This section followed a minibinder of 73 residues through a series of substitutions against the glucose-specific EIIA component of the phosphotransferase system (PTS) from the aphid endosymbiont Buchnera aphidicola. In bacteria, this protein relays phosphate during glucose uptake. The sequence used may represent one domain of it.

Target, glucose-specific EIIA component: MNIKKQCILSPITGIVQNIYNIKNTVISQKKIIIHSNKKIIVSPCNGKIKNYSSKKIEFLIQSEYGAKILIKNKLFKKKHQKYTVVSMNKEFVSTCTGKILFVIHNANSNNEPIHILTTIKITCKKEISDPKKKLYKTQAGLTILAYI

Starting binder: SEDEEDEELIKYIRDTIDIIMASVERNSDDEELTDRLSSLYNKIEKAIESGAEIQEILDLFQEMLELYVEGND

Backbone model:
Amino acid sequence: MNIKKQCILSPITGIVQNIYNIKNTVISQKKIIIHSNKKIIVSPCNGKIKNYSSKKIEFLIQSEYGAKILIKNKLFKKKHQKYTVVSMNKEFVSTCTGKILFVIHNANSNNEPIHILTTIKITCKKEISDPKKKLYKTQAGLTILAYI
Amino acid sequence: SEDEEDEELIKYIRDTIDIIMASVERNSDDEELTDRLSSLYNKIEKAIESGAEIQEILDLFQEMLELYVEGND
Repeated sequence: MNIKKQCILSPITGIVQNIYNIKNTVISQKKIIIHSNKKIIVSPCNGKIKNYSSKKIEFLIQSEYGAKILIKNKLFKKKHQKYTVVSMNKEFVSTCTGKILFVIHNANSNNEPIHILTTIKITCKKEISDPKKKLYKTQAGLTILAYI
Repeated sequence: SEDEEDEELIKYIRDTIDIIMASVERNSDDEELTDRLSSLYNKIEKAIESGAEIQEILDLFQEMLELYVEGND
């Protein structure tokens, strides 16, 4: 039986680019950027929520397998567009893969998407395995970004 | 600052479209896909050089990303 690994899943539906995956003798670090025009952001794994900010649309997950997954979202919109961020959670609570953490509502237009750039940084003492493709489609809560 | 964030985003976009074109030129037998991607590459570079709104650049970038990923499935 293979050693059980934790899957780190995509927090947002979009197109992912793997930026780097660096390992030294102590720590592994992986950076991923996802470009999206969707409005739902979910938890990438099971763990505890840290640094949860609706203003910055940002959070850190301490995973069950010792990884820290920092997720930052930057919104790019046209000047006339207005939006609100609905926070579905609180800092220091448990979360699970696929749990909705943020929803972004366009206040004035349902048909004009807001572009979201999601930056994901995974830090772990274990090796981080990832797909070998540099660019691919993701679905929130379904597509695997990394194995730990 | 907003200007520094836009510069970082533009660098990410330029690096990404360069990666796409290098991959397609190296690995693709699909001349029509390559031509379409090259057209989008040129539109994005022209938009950046002309100082287009960041949203316009992102619209073109999204189109290029979707074309590349779909064409390489």

The structures and the effects on binding described here were all computed, and they are best read as reasonable estimates from a structure prediction model, since nothing was measured.

The site on the target was a strand surface with loops at its edge. Its strands offered apolar side chains (Ile15, Ile33, Phe76, Leu117), two histidines (His35, His115) and polar groups such as Gln17 and Asn18. Lysines were plentiful around them, including Lys74, Lys77, Lys78 and Lys137. The binder met this surface with its first and third helices. On helix 1, binder Glu5 formed a salt bridge with target Lys74, while Leu9 and Tyr12 covered apolar residues. On helix 3, binder Leu58 sat against Phe76 and His115, and Leu65 against Ile15, His35 and Leu135. Each mutant below was compared with the parent, meaning the best design reached up to that point.

The first mutant carried Phe61→Met and Glu66→Val, both on helix 3. Against the target, it was predicted to perform worse than the parent. In the parent, binder Phe61 lay against target His35, and Glu66 made only slight contact with target Ile15. The model gave no reliable placement for the mutant, so its new contacts could not be read, nor could the loss be assigned to either substitution. The parent was retained.

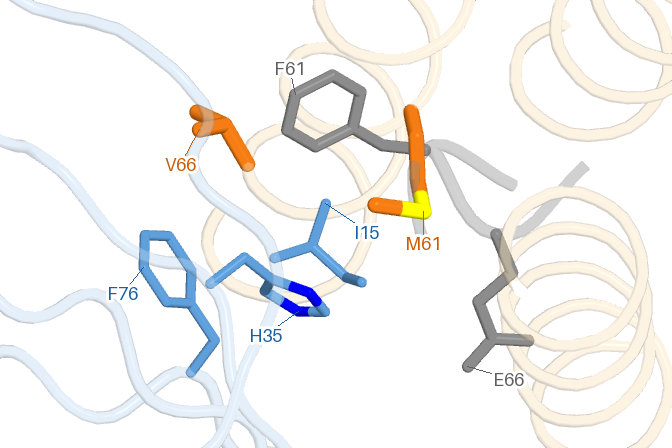
Binder substitutions Phe61→Met and Glu66→Val near target Ile15, His35 and Phe76, with old side chains in gray, new ones in orange and target residues in blue. Throughout, dashed lines are the polar contacts of just the one model drawn; the text follows the consensus of the predictions, so the two can differ.

The next mutant combined Tyr12→Gln on helix 1 with Leu58→Gln on helix 3. After these substitutions, the binder was predicted to hold on to the target far more loosely than the parent did. Tyr12 had covered target Gln17, Ile19, Ile33 and Leu117, and Leu58 had rested on Phe76 and His115. No dependable pose was obtained for the replacements. A likely contribution was the polar amide at position 58, poorly matched to Phe76, but the pair did not separate the two effects. Neither substitution was kept.

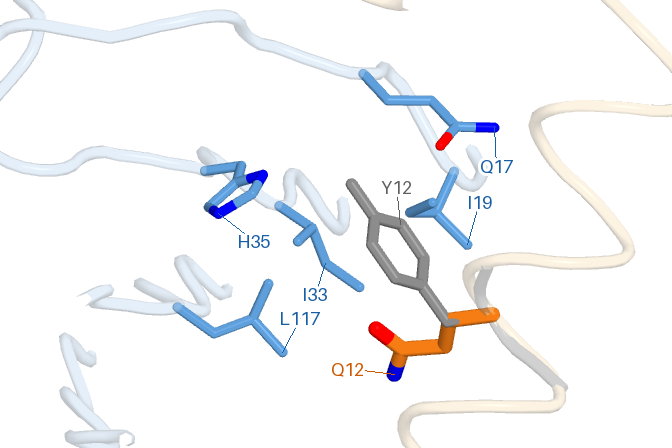
Binder Tyr12→Gln, laid onto the parent's pose, beside target Gln17, Ile19, Ile33, His35 and Leu117.

Leu9→Val and Ile19→Gln were then introduced together on helix 1. Predicted affinity for the target was lower than the parent's. Leu9 had been in contact with target Phe76 and Leu117, whereas Ile19 had only grazed Gln17 and Lys134. With the mutant's pose uncertain, the contacts did not explain the result or show which change was responsible. The parent again stood.

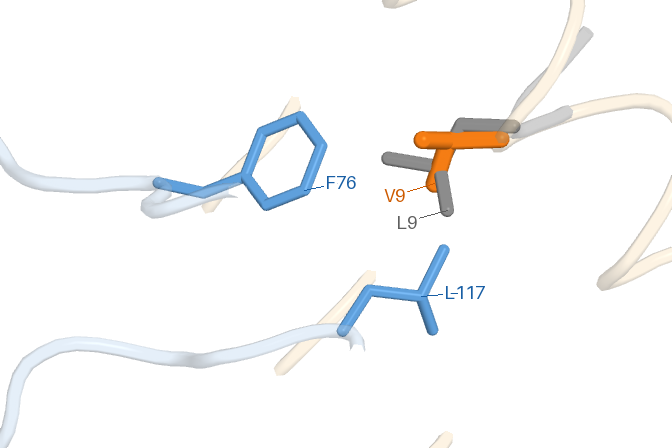
Binder Leu9→Val, laid onto the parent's pose, beside target Phe76 and Leu117.

The binder was next altered by Asp6→Val and Tyr12→Leu, also on helix 1, and its computed grip on the target was much loosened. Asp6 had made marginal contact with target Phe76, while Tyr12 had spanned Gln17, Ile19, Ile33 and Leu117. Valine removed a negative charge from a binder end that lay near target Lys74, which may have contributed. Leucine kept position 12 apolar but gave up the aromatic ring and hydroxyl. The model could not place either new side chain with confidence, and both substitutions were dropped.

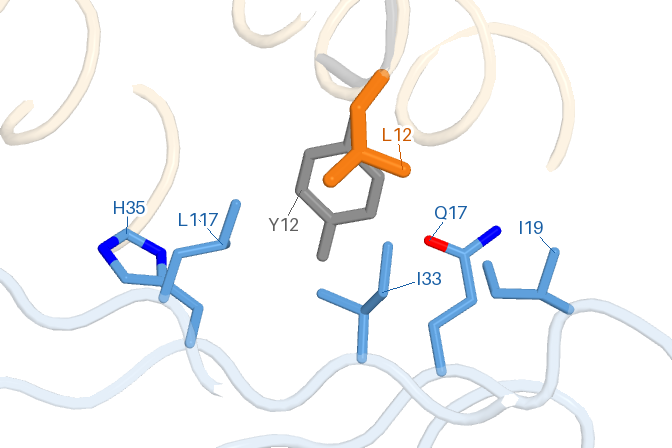
Binder Tyr12→Leu, laid onto the parent's pose, beside target Gln17, Ile19, Ile33, His35 and Leu117.

Position 12 was changed again in a mutant with Tyr12→Asn and Ile19→Gln. Put simply, the pair was predicted to make this binder stick to the target far less tightly. Asparagine is both polar and much shorter than tyrosine, so it probably could not cover target Ile19, Ile33 and Leu117 as the ring had. This remained an inference, because the predicted pose was unreliable and Ile19→Gln had changed at the same time. The parent was unchanged.

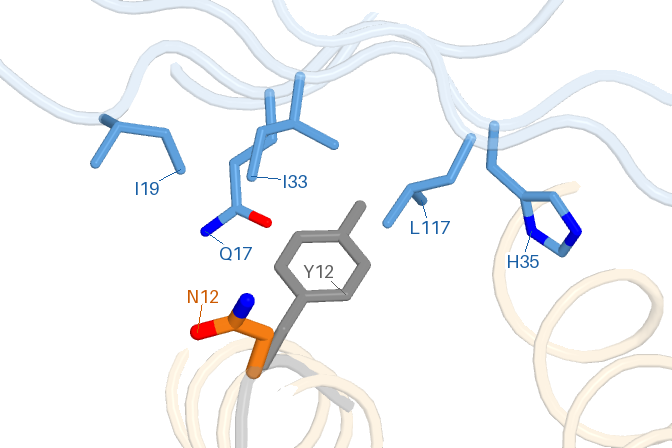
Binder Tyr12→Asn, laid onto the parent's pose, beside target Gln17, Ile19, Ile33, His35 and Leu117.

The following mutant paired Leu9→Ala with Tyr12→Gln. Carrying both, the binder was modelled as forming an interaction with the target far stronger than that of the parent. Ala9 still touched target Phe76 but no longer Leu117, and Gln12 kept only Ile33 of the four residues that Tyr12 had contacted. Nearby, binder Thr16 now hydrogen-bonded through its side chain to the backbone of target Gln17 and to Asn18, while Phe61 lost its contact with His35. The smaller side chains may have let helix 1 settle into a better fit, though the two effects could not be separated. Ala9 and Gln12 were carried forward together.

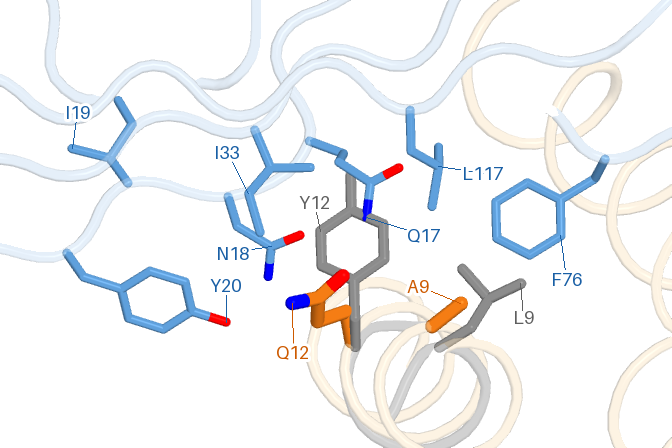
Binder Leu9→Ala and Tyr12→Gln near target Gln17, Asn18, Ile19, Tyr20, Ile33, Phe76 and Leu117.

Gln55→Leu, on helix 3, was then tested alone. Against the target, this mutant was predicted to perform better than the new parent. Gln55 had lain against target Phe76, Lys77 and Lys78, with a hydrogen bond to the backbone of Lys77. Leu55 touched the same three residues without that bond. An apolar side chain presumably suited Phe76 and the carbon chains of the lysines better than an amide did. Binder Gln62 also shifted its contacts from His35 to His115. Because the substitution stood alone, the predicted gain could be credited to it, and Leu55 was kept.

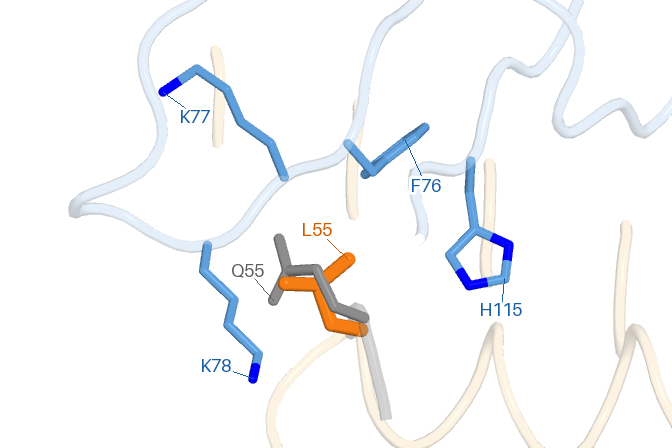
Binder Gln55→Leu beside target Phe76, Lys77, Lys78 and His115.

Glu5→Asp on helix 1 and Leu55→Val on helix 3 were introduced next. After these substitutions, the binder was predicted to hold on to the target more tightly than the parent did. Asp5 preserved the salt bridge with target Lys74 and also contacted Phe76. Val55 stayed against Lys77 and Lys78 but gave up Phe76, which binder Ala9 touched again. The preserved negative charge suited the lysine, but the contacts did not show which change brought the improvement. Both Asp5 and Val55 passed into the parent.

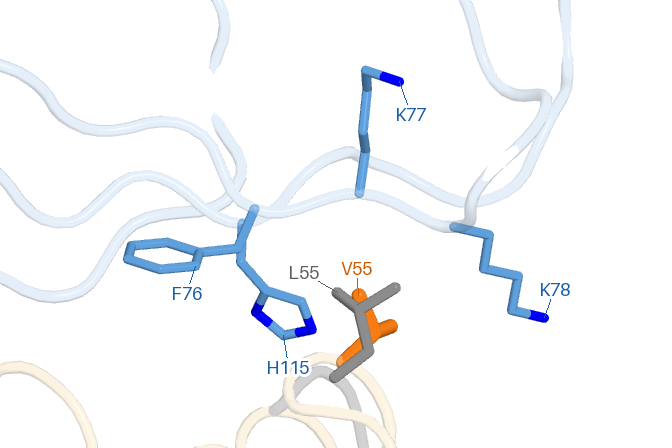
Binder Leu55→Val beside target Phe76, Lys77, Lys78 and His115.

Two loop positions were changed in the mutant carrying Glu53→Val and Asp73→Glu. Its predicted affinity for the target was similar to the parent's. Neither original side chain had a steady contact with the target, and of the two replacements only Glu73 came near it, slightly touching Lys137. Such peripheral changes would be expected to matter little, even though binder Glu66 and Val69 gained contacts with target Ile15 and Tyr136. The substitutions were not adopted.

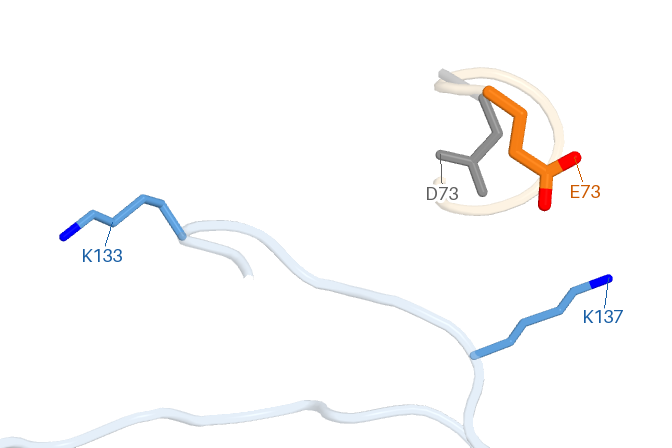
Binder Asp73→Glu near target Lys133 and Lys137.

The binder was then altered by Thr16→Ile on helix 1 and Ile54→Phe on helix 3, and its predicted grip on the target was greatly loosened. Thr16 had hydrogen-bonded to the backbone of target Gln17 and to Asn18, and had also touched Leu135. Ile54 had rested on Phe76. Isoleucine cannot make the side-chain hydrogen bonds of threonine, which probably contributed, but the larger Phe54 may have done so too. The mutant's pose was not trustworthy enough to decide, and the parent was kept.

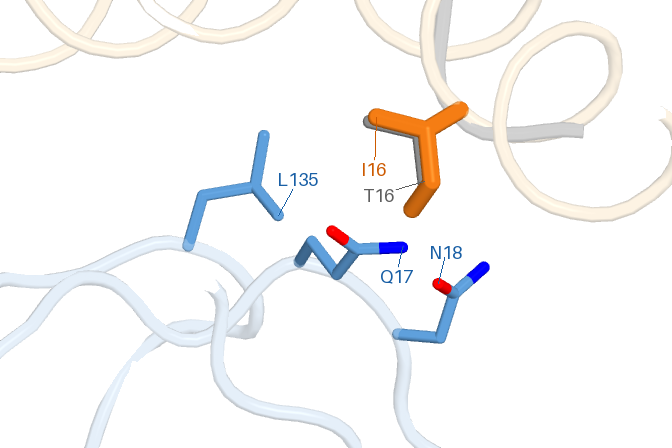
Binder Thr16→Ile, laid onto the parent's pose, beside target Gln17, Asn18 and Leu135.

Helix 3 then received Leu58→Pro and Val69→Ile. Put simply, this combination was predicted to make the binder stick to the target far less tightly. Pro58 still touched target Phe76 and His115 but lost His35, whereas Ile69 touched more target residues than Val69 had, adding Ile15 and Tyr136 to Leu135 and Lys137. Binder Asp5 lost its salt bridge with Lys74, although Asp6 formed one instead. Proline tends to disrupt a helix, and this may have outweighed the added contacts, but the effects of the two changes were not separated. Neither was retained.

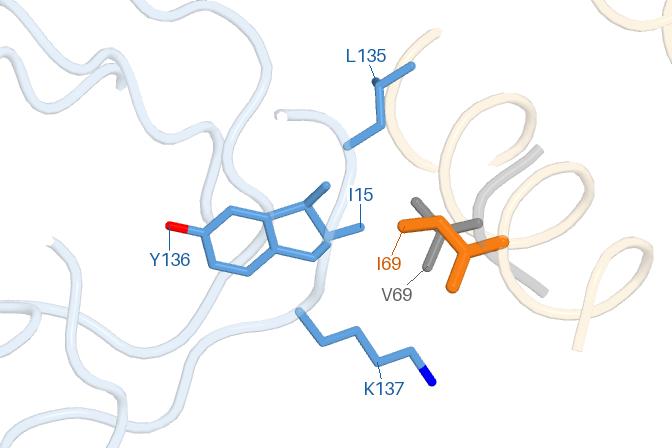
Binder Val69→Ile beside target Ile15, Leu135, Tyr136 and Lys137.

Val55→Met and Phe61→Tyr came next, both on helix 3. Carrying them, the binder was predicted to form an interaction with the target that matched that of the parent. Met55 reached Phe76, Ile114 and His115 in addition to Lys77 and Lys78. Tyr61 kept the contact with Gln17, hydrogen-bonded to it and also touched His35. Against these gains, binder Gln12 lost its backbone hydrogen bond to Asn18 and its contact with Ile33, and Asp15 lost its hydrogen bond to Tyr20. Gains and losses may have offset each other. The parent stayed as it was.

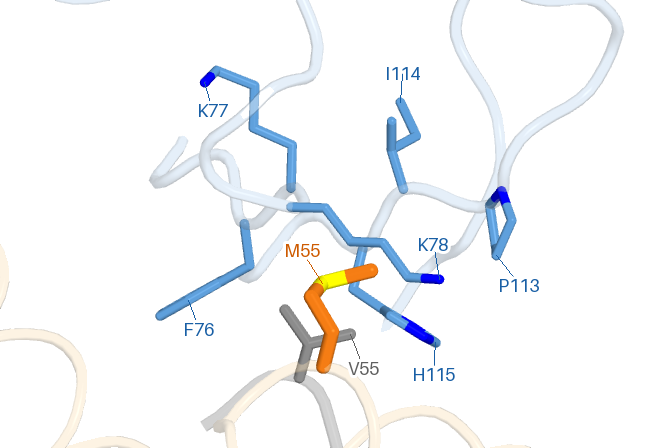
Binder Val55→Met beside target Phe76, Lys77, Lys78, Pro113, Ile114 and His115.

Gln62→Lys, on helix 3, was examined by itself. Against the target, the mutant was predicted to perform far worse than the parent. Gln62 had lain against target His115, whereas Lys62 turned to His35 and Asn37 and hydrogen-bonded to the latter. The contacts of binder Gln12 and Asp15 that disappeared here had also disappeared in the preceding mutant without a predicted penalty, so their loss alone did not explain the result. Placing a positive charge on a lysine-rich surface was the more plausible cause. Gln62 was retained.

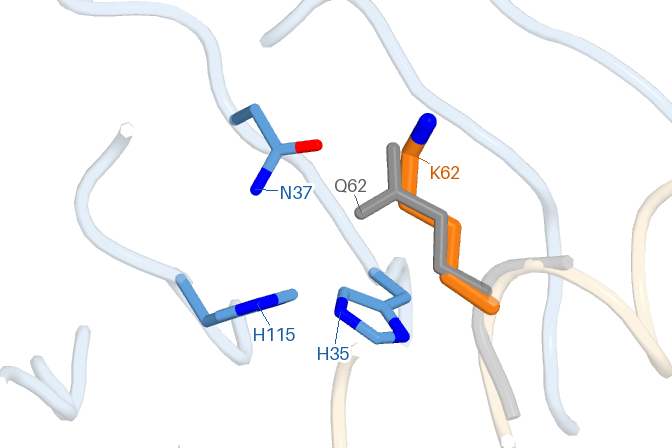
Binder Gln62→Lys beside target His35, Asn37 and His115.

The pair Gln12→Arg and Leu58→Ala followed. After these substitutions, the binder was predicted to hold on to the target far more loosely than the parent did. Gln12 had bonded to target Asn18 through its backbone and covered Ile33, while Leu58 had contacted His35, Phe76 and His115. Alanine offered much less apolar surface for that second group, and arginine added positive charge near Lys31. Either could have been harmful, but the mutant had no reliable pose from which to judge. Both changes were discarded.

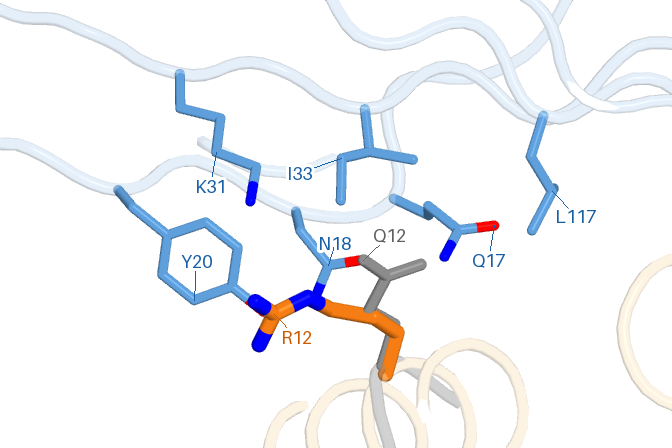
Binder Gln12→Arg, laid onto the parent's pose, beside target Gln17, Asn18, Tyr20, Lys31, Ile33 and Leu117.

Asparagine was then placed at both of these positions, as Gln12→Asn and Leu58→Asn. Predicted affinity for the target was far lower than the parent's. At position 58, a short polar side chain replaced the leucine that had contacted target His35, Phe76 and His115, a probable mismatch with the phenylalanine. At position 12, asparagine kept the amide of glutamine but was shorter. The pose was again uncertain, the contributions could not be divided, and the parent remained.

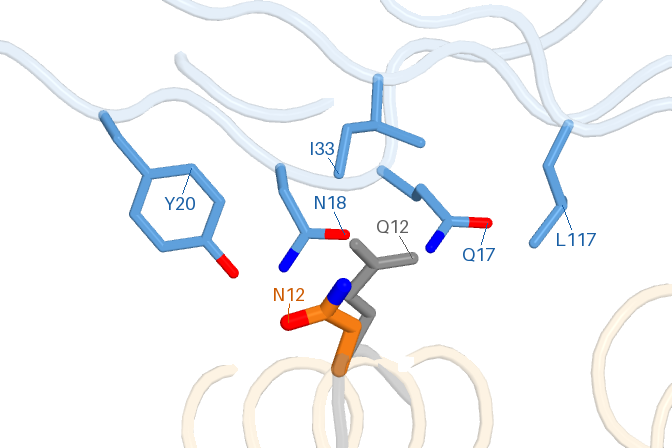
Binder Gln12→Asn, laid onto the parent's pose, beside target Gln17, Asn18, Tyr20, Ile33 and Leu117.

The binder was altered at a single helix 1 position by Glu8→Pro, and its computed grip on the target was severely loosened. Glu8 had made only a slight contact with target Lys31, so the loss of that contact hardly accounted for so large an effect. Proline within a helix was the likelier cause, since it would tend to disturb the segment that presented the neighboring contact residues. No confident placement was available to confirm this. Glu8 was kept.

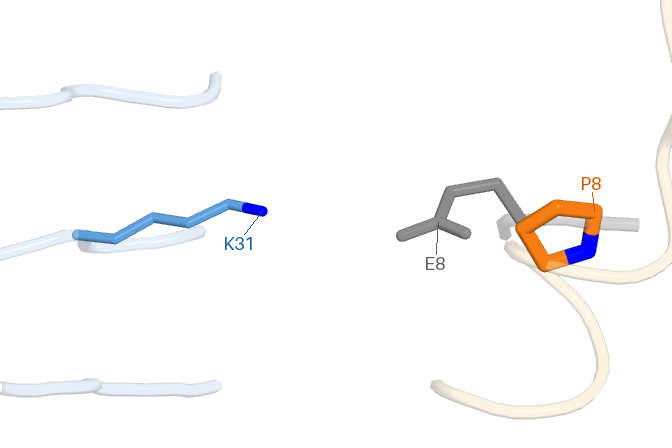
Binder Glu8→Pro near target Lys31.

Gln12→Glu on helix 1 and Phe61→His on helix 3 were combined next. Put simply, they were predicted to make this binder stick to the target just as before. Glu12 still covered Ile33 and hydrogen-bonded to Tyr20, but the backbone bond from position 12 to Asn18 was gone. His61 hydrogen-bonded to Gln17 and lay against His35. Binder Gln62, meanwhile, lost its contact with His115. New polar contacts appeared to replace old ones without net benefit, and neither substitution was carried forward.

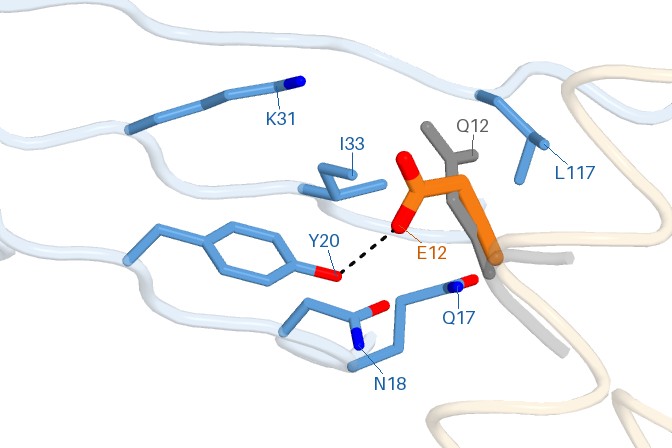
Binder Gln12→Glu beside target Gln17, Asn18, Tyr20, Lys31, Ile33 and Leu117.

The next mutant contained Thr16→Ser on helix 1 and Phe61→Gln on helix 3. Carrying both, the binder was predicted to form an interaction with the target that was stronger than that of the parent. Ser16 kept the side-chain hydrogen bond to the backbone of Gln17, though not the bond to Asn18 or the contact with Leu135. Gln61 remained against Gln17 and also reached His35. Binder Leu58 gained Leu117, and Glu66 and Val69 both gained Ile15. Polar side chains seemed well suited to the area around Gln17, but the pair could not be divided. Ser16 and Gln61 joined the parent.

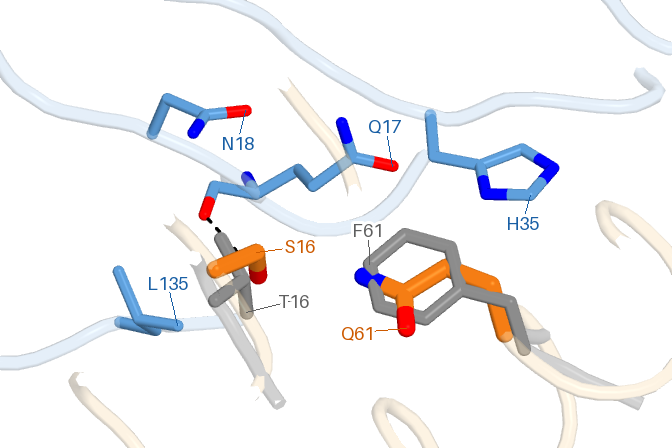
Binder Thr16→Ser and Phe61→Gln near target Gln17, Asn18, His35 and Leu135.

Ile13→Leu on helix 1 and Glu70→Ile on helix 3 were also tried together. Against the target, this mutant was predicted to perform worse than the parent. Leu13 made the same slight contact with Gln17 as Ile13 had. Glu70, however, had formed a salt bridge with Lys137, and Ile70 had no steady contact at all. Loss of that charge pair was the more likely reason, although binder Ile20 and Tyr68 also lost their contacts with Leu135. The parent was left unchanged.

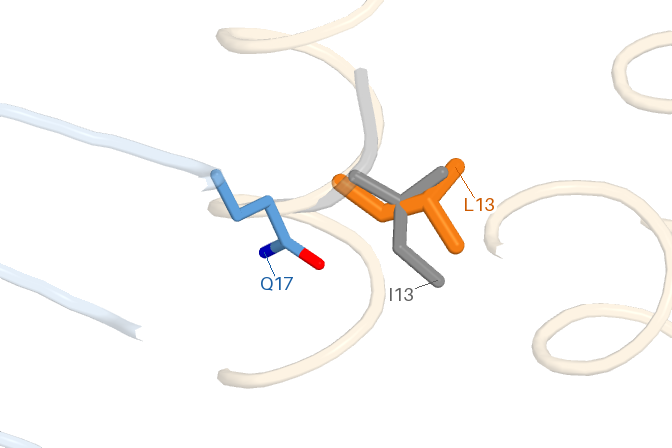
Binder Ile13→Leu near target Gln17.

The best design overall was therefore the parent that carried Glu5→Asp, Leu9→Ala, Tyr12→Gln, Thr16→Ser, Gln55→Val and Phe61→Gln relative to the start. It was predicted to bind far better than the starting binder, with a confidently modelled interface.

Final binder: SEDEDDEEAIKQIRDSIDIIMASVERNSDDEELTDRLSSLYNKIEKAIESGAEIVEILDLQQEMLELYVEGND

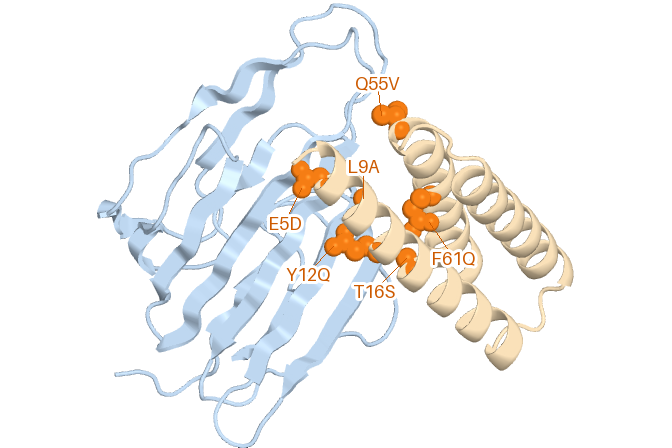
The whole final complex, with the target in pale blue, the binder in pale orange and the side chains that differ from the start as orange spheres.

Taken together, the predictions favored a binder that set an apolar center against the target's strands and placed negative charge opposite its lysines. Binder Leu58 appeared central, lying against target His35, Phe76, His115 and Leu117. Glutamine, asparagine, alanine and proline there all accompanied large predicted losses, although always beside a second substitution. Position 55 favored an apolar side chain, as Gln55→Leu showed on its own, and valine was also accepted. An acidic residue at position 5 suited Lys74, and Glu70 was probably worth keeping for Lys137.

Around Gln17 and Asn18, the predictions favored modest polar groups. Glutamine at position 12 succeeded alongside Ala9, and glutamate was tolerated, whereas leucine, asparagine and arginine appeared only in mutants that fared far worse. A small hydroxyl side chain at position 16 kept a bond to the backbone of Gln17, which isoleucine could not make. Position 61 was more permissive: glutamine appeared in an improved pair, and tyrosine and histidine in neutral ones.

The clearest warnings came from substitutions made alone. Lysine at position 62 and proline at position 8 were each predicted to be strongly harmful, which argued against adding positive charge to this basic surface or interrupting helix 1. The remaining lessons rested largely on paired changes, and would be firmer if each substitution were tested separately.